# Shaping a minibinder for a Flavobacterium DUF4468 protein

How could a small helical protein hold a surface that offered both greasy side chains and polar backbone? That was the problem posed by this site on a DUF4468 domain-containing protein from Flavobacterium. Every structure and binding outcome here came from computer prediction, and none was measured in a laboratory.

The target: MKRILISALLILSLCGYGQRLNVLPKDENGKVHFTKIIESNNLSQEQTYNKSKLFFINNFNSVKDVIELDDKENRTIIGKGHTILNIQKGKYTTPVPLSFFIKIESKNNKCKVDIYNLIYNNGTFAETFFSEYNEARYINANVKNKLIMESYRDQTLEKIAFIESKIKEELNKN

The starting binder, 67 residues long: MSLAEKLRFRFEELKEYAKEKGFTKEEAEKAFKKLIKIMNSIIGLTEEEKKVIEELEKLYKKYVEKL

This is the structural model for those sequences.
Amino acid sequence: MKRILISALLILSLCGYGQRLNVLPKDENGKVHFTKIIESNNLSQEQTYNKSKLFFINNFNSVKDVIELDDKENRTIIGKGHTILNIQKGKYTTPVPLSFFIKIESKNNKCKVDIYNLIYNNGTFAETFFSEYNEARYINANVKNKLIMESYRDQTLEKIAFIESKIKEELNKN
Amino acid sequence: MSLAEKLRFRFEELKEYAKEKGFTKEEAEKAFKKLIKIMNSIIGLTEEEKKVIEELEKLYKKYVEKL
């Protein structure tokens, strides 16, 4: 009993410390991948699908430039979007685009949202990198660079939560 | 730097790069269309930011036309 409780406390401590290891959730292939089930409360699959399409229409300047696949048969939409991170570099804050794919699979009363293929654009024209690259280099980075990489993670989490909130908002509109 | 300022800055950077590399009309049009497509795919743009993108789309067409 005491040994199990001590082990559980040590595991919980490592989980808390792990949140500071600059990692994001991943799929089975080790790629950064966010998955969430969002309830659409009493909407049919077709109604949920129509709301997911409205999410794209209402939250992007041009839905034509975002939609990659609209599979009406499977009630599934895949889009490619961007969001802007505000990355702290010392006393300065720099806007950094993050590109992502978003897949919304609609069902009765819910949808599954997958956000994946995260790529940061840290510069003019040519400096892009996958989110996994930022994680892979974290442990050997100096203190200044670790703080910047933590800002990337924290801003990524904030923007993912924002995207998920806009989908939820659309699903719950009258 | 605001997102509106960043959008304008990236537009000017591409224009300067196209001049330096001697882009053809076709190359310039492809590059600016791609930039505008990226801008139009940003989630949650304000009305000011949308107007900036519209302005930049007009400006690039004038620039490409002169090439």

The binder's first helix lay against the target's Ile84, Pro95 and Phe125. Its second helix met the target's His82 and Asp65, then turned into a loop that set Ile43 among the target's Phe55, Phe60, Phe162 and Ile163. Each design was made from the current lead, initially this sequence.

## The helices and the loop

We began with aspartate in place of Glu13, phenylalanine in place of Leu14, asparagine in place of Tyr17 and glutamate in place of Ile38. Together these made the binder inferior to the current lead in predicted binding. Positions 13 and 14 lost the target's Phe125, and Glu38 only grazed its His82, suggesting a loss of nonpolar cover over both rings.

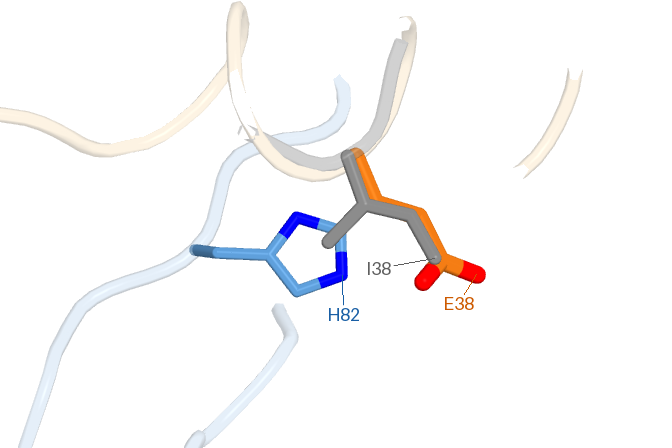
Glutamate in place of Ile38 beside the target's His82, with the old side chain gray, the new orange and the target blue. These views use one predicted model apiece and draw its polar contacts as dashes; only those that persist from model to model count as bonds in the text.

The design with glutamine in place of Glu13, valine in place of Leu14 and isoleucine in place of Asn40 was predicted to bind far less avidly than the current lead. Asn40, in the second helix, had hydrogen-bonded to the target's Asn61, Ser62 and Asp65. Isoleucine, with no polar side-chain atoms, hardly reached that patch, and the binder shifted. Val14 kept the target's Phe125 and Gln13 bonded to its Thr94, so position 40 was the natural suspect.

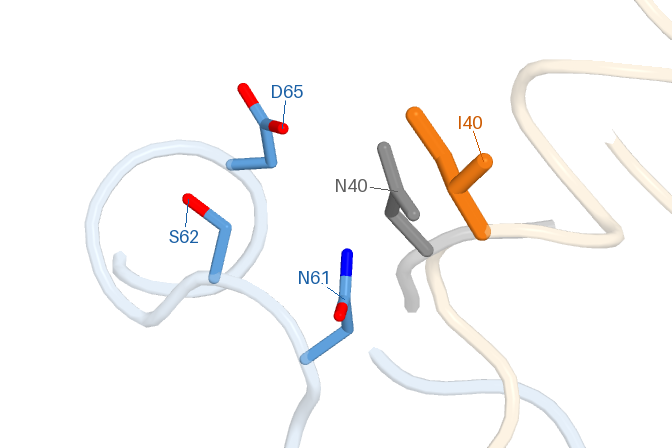
Isoleucine in place of Asn40, with the target's Asn61, Ser62 and Asp65.

With tyrosine in place of Lys6, leucine in place of Ile42, glutamine in place of Ile43 and methionine in place of Lys50, the binder was expected to bind much worse. No reliable arrangement emerged, so new contacts could not be read. Putting a polar amide into Ile43's oily pocket was one plausible cause.

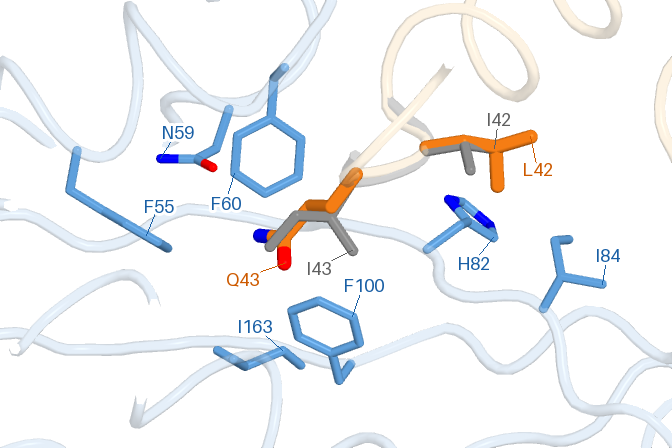
Glutamine in place of Ile43 and leucine in place of Ile42, laid onto the earlier pose near the target's Phe55, Phe60 and Ile84.

Next came arginine in place of Asn40, lysine in place of Ser41, phenylalanine in place of Ile42 and valine in place of Ile43. Predicted binding fell far short of the current lead, again without a trustworthy pose. Ser41 had hydrogen-bonded to the target's His82, and larger side chains may have crowded this close approach.

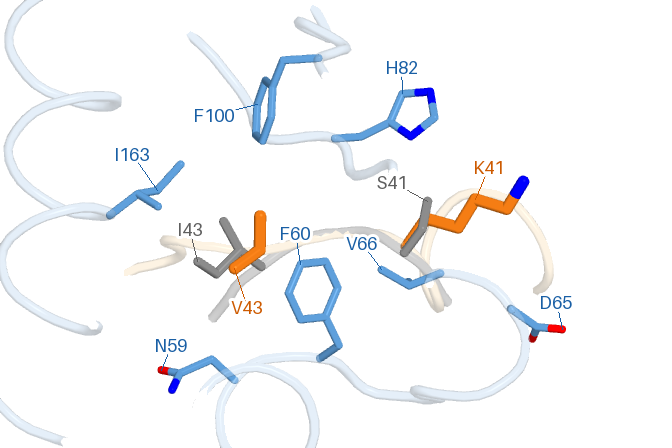
Valine in place of Ile43 and lysine in place of Ser41, near the target's Phe60, Asp65 and His82.

For methionine in place of Ile38 with aspartate in place of both Asn40 and Ser41, the computed verdict was strongly affinity-reducing. The binder's position was left uncertain. New negative charges beside the target's Asp65 could well have been repelled.

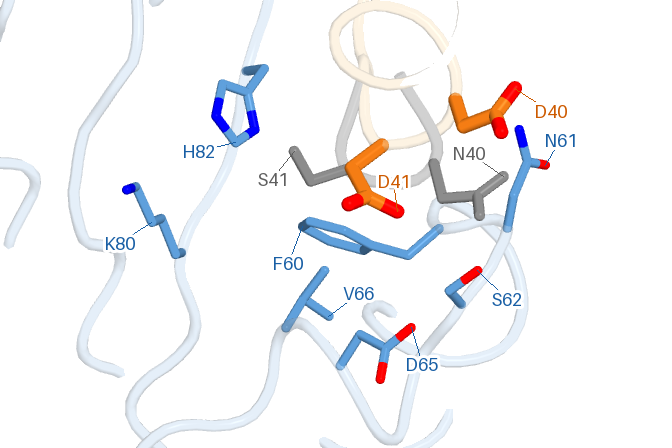
Aspartate in place of Asn40 and Ser41, near the target's Asn61, Asp65 and His82.

Phenylalanine in place of Met1, glutamate in place of Arg10 and leucine in place of Ile42 gave a binder modelled as inferior to the current lead. Phe1, like methionine, only brushed the target, and position 10 lost its faint contacts. Leu42 spread from the target's Ile84 onto His82 and Thr83, but the binder moved, and its Gly44 lost a backbone bond to the target's Asn59.

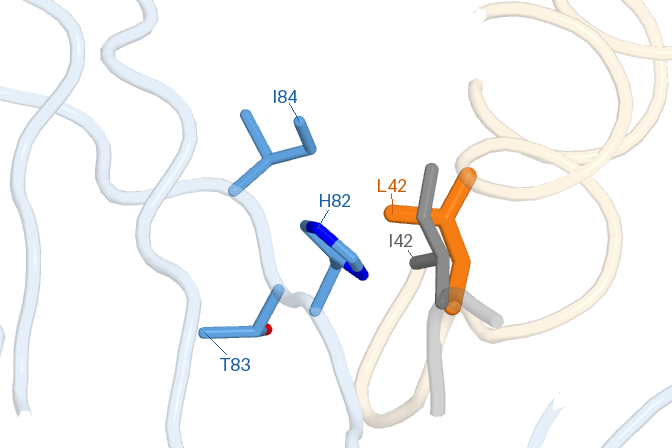
Leucine in place of Ile42, with the target's His82, Thr83 and Ile84.

## The far end of the loop

The design with histidine in place of Leu45 was predicted to bind less avidly than the current lead. Both side chains rested on the target's Asn61, but the binder's Leu3 and Ile42 now left the target's Ile84. The cost may therefore have arisen at a distance.

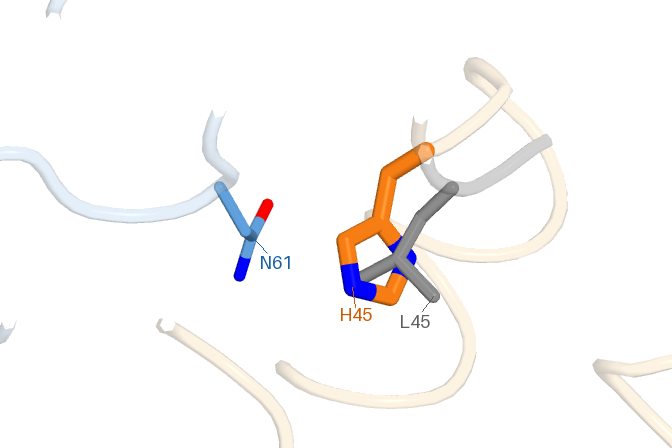
Histidine in place of Leu45 beside the target's Asn61.

With glutamate in place of Gly44, the binder was expected to bind about equally well. Glutamate formed a salt bridge with the target's Lys159 and touched its Phe162, but glycine's backbone bond to the target's Asn59 disappeared. Gain and loss perhaps cancelled, and glycine stayed.

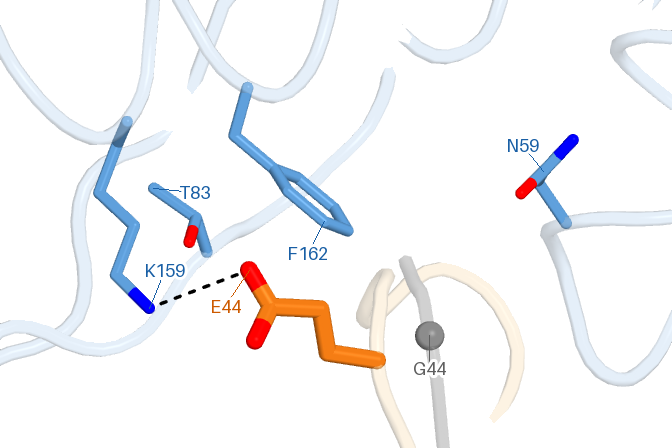
Glutamate in place of Gly44, with the target's Asn59, Thr83, Lys159 and Phe162.

## Around the target's Ile84 and Pro95

With glutamine in place of Lys6, predicted binding outperformed the current lead. Both residues lay against the target's Pro95, while the binder's Leu3 slipped off the target's Ile84, so the contacts did not explain the gain. A neutral amide may simply have suited this nonpolar patch better than a charge. This design became the current lead.

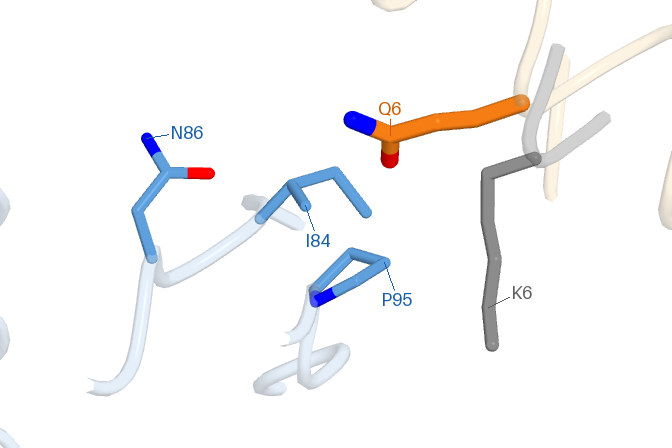
Glutamine in place of Lys6, with the target's Ile84, Asn86 and Pro95.

For asparagine in place of Lys37, threonine in place of Ile42 and leucine in place of Ile43, the computed verdict was sharply affinity-reducing. Leu43 stayed in the pocket but lost the target's Phe55, and Thr42 made only glancing contacts, much as isoleucine had in the current lead. In the second helix, Asn37 scarcely reached the target's Asp65, and Asn40 let go of it. Either the pocket fit or the loosened hold on that acid could have mattered.

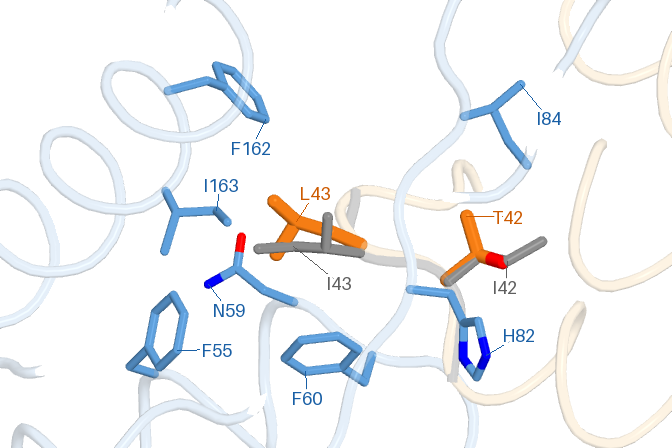
Leucine in place of Ile43 and threonine in place of Ile42, near the target's Phe55, Phe60 and His82.

Methionine in place of Leu7, leucine in place of Arg10 and valine in place of Ile42 made the binder superior to the current lead in predicted binding. Arg10 had only skimmed the target's Pro97, whereas leucine nestled against its Ile84, Pro95, Pro97 and Phe125. Val42 settled onto the target's His82 and Ile84, Met7 also grazed Ile84, and the binder's Met1 gained a backbone hydrogen bond to the target's Asn86. Fuller nonpolar packing was a likely reason, though no mutation was isolated. All three were carried forward.

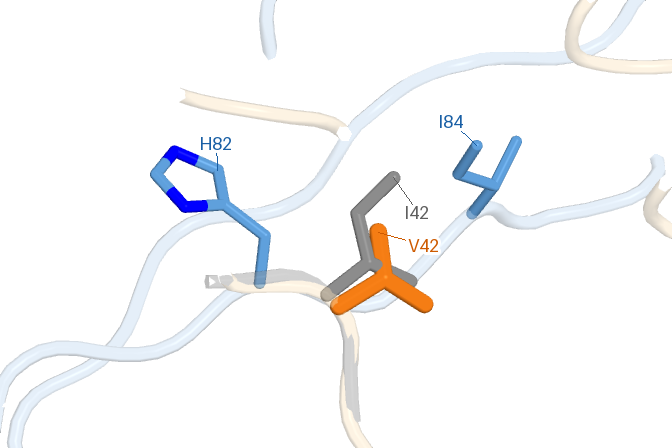
Valine in place of Ile42, with the target's His82 and Ile84.

## The amino terminus and outer surface

The design with asparagine in place of Met1 was predicted to bind less avidly than the current lead. It kept the backbone bond to the target's Asn86 and bonded to Thr93, but gave up methionine's contact with Pro95. The binder's Gln6 also lost a hydrogen bond it had by then formed to the backbone of the target's Ile84. The new polar contact apparently did not repay those losses.

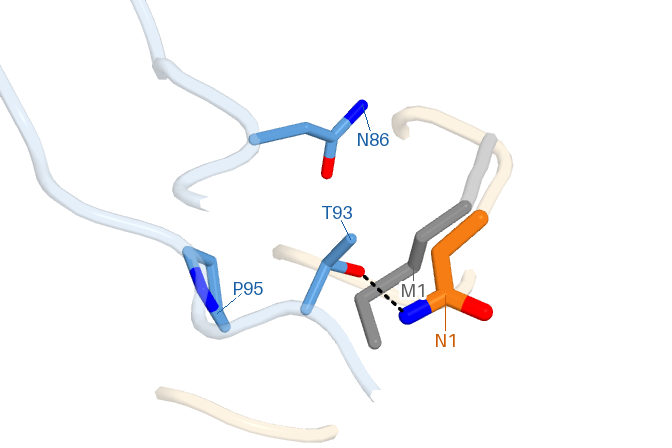
Asparagine in place of Met1, with the target's Asn86, Thr93 and Pro95.

With alanine in place of Leu3, leucine in place of Lys15 and lysine in place of Glu54, the binder was expected to bind about as well. Alanine lost leucine's contact with the target's Ile84, and the other positions lay off the interface. Leu3 thus seemed dispensable in this combination, but the current lead was kept.

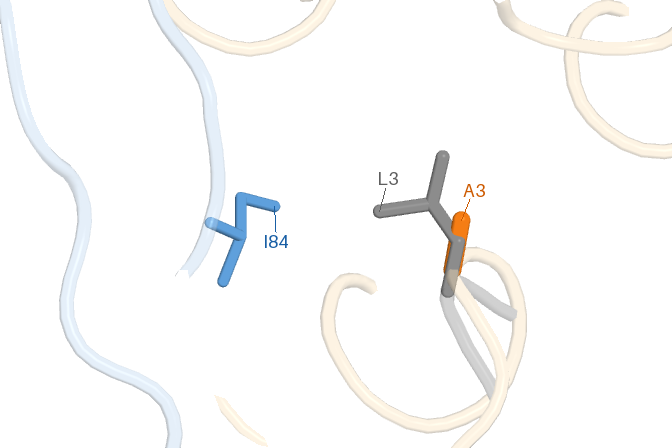
Alanine in place of Leu3 beside the target's Ile84.

With asparagine in place of Ser2, leucine in place of Lys15, aspartate in place of Glu29 and aspartate in place of Glu49, predicted binding surpassed the current lead. None of these positions touched the target steadily, before or after. The binder's Asn40 regained a backbone bond to the target's Asn61, but it had also done so in the previous design, leaving the gain unexplained. All four mutations entered the current lead.

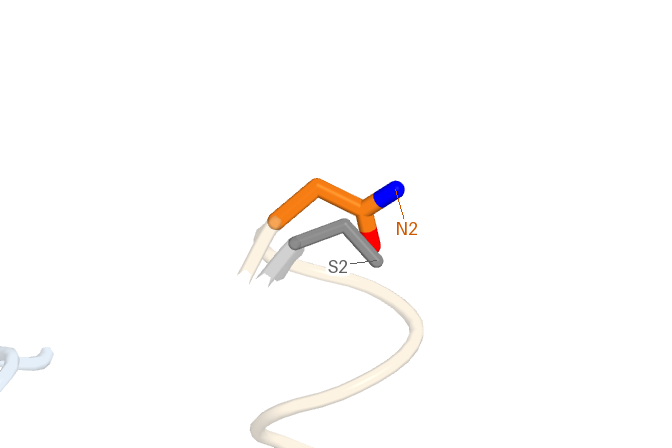
Asparagine in place of Ser2, with no target residue close enough to draw.

## The target's strand from His82 to Asn86

For serine in place of Val42, the computed verdict was strongly affinity-reducing. Serine touched the target's Thr83 and Ile84 but left His82, and the whole binder shifted, breaking the contacts of its Met1 and Leu3. Valine's branched, nonpolar side chain had probably helped seat the loop.

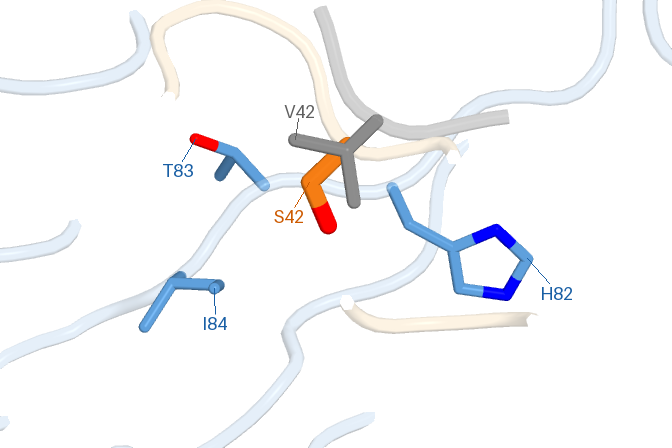
Serine in place of Val42, with the target's His82, Thr83 and Ile84.

Glutamate in place of Gln6, methionine in place of Phe9 and serine in place of Ile38 left the binder far inferior to the current lead in modelled binding. Glu6 kept the target's Pro95 but lost glutamine's hydrogen bonds to the Ile84 backbone and Asn86, perhaps because a carboxylate cannot donate them. Met9 left the target's Pro95, and Ser38 hardly reached its His82. The blame could not be apportioned.

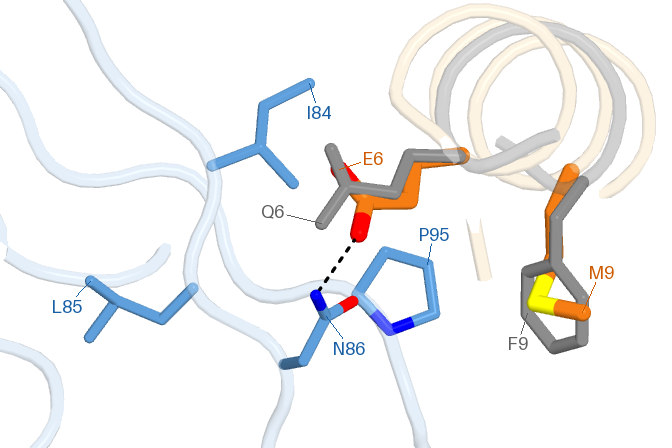
Glutamate in place of Gln6 and methionine in place of Phe9, near the target's Ile84, Asn86 and Pro95.

## What the site asked for

The best design carried Asn2, Gln6, Met7, Leu10, Leu15, Asp29, Val42 and Asp49. It was confidently modelled and predicted to bind far better than the start.

Its sequence: MNLAEQMRFLFEELLEYAKEKGFTKEEADKAFKKLIKIMNSVIGLTEEDKKVIEELEKLYKKYVEKL

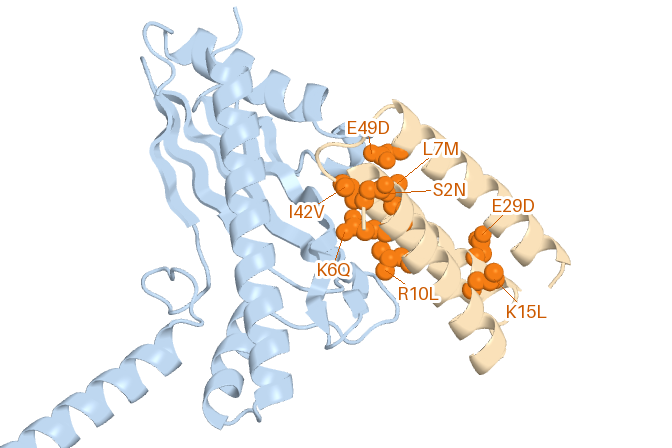
The final complex, with the target pale blue, the binder pale orange and side chains that differ from the start as orange spheres.

The predictions favored nonpolar binder residues at positions 1, 9, 10 and 14, over the target's Ile84, Pro95, Pro97 and Phe125, with a neutral glutamine at 6 offering hydrogen bonds. They favored Ile38 and Val42 against the target's His82, and Ile43 in its phenylalanine-rich pocket. Between these, they favored the small polar Asn40 and Ser41 for hydrogen bonding, with Lys37 beside the target's Asp65.

They disfavored asparagine at 1, serine at 42 and histidine at 45, each tested alone. On evidence from combined mutations only, they also argued against bulk or charge at 40 and 41, polar residues at 38, and any of the replacements tried for Ile43.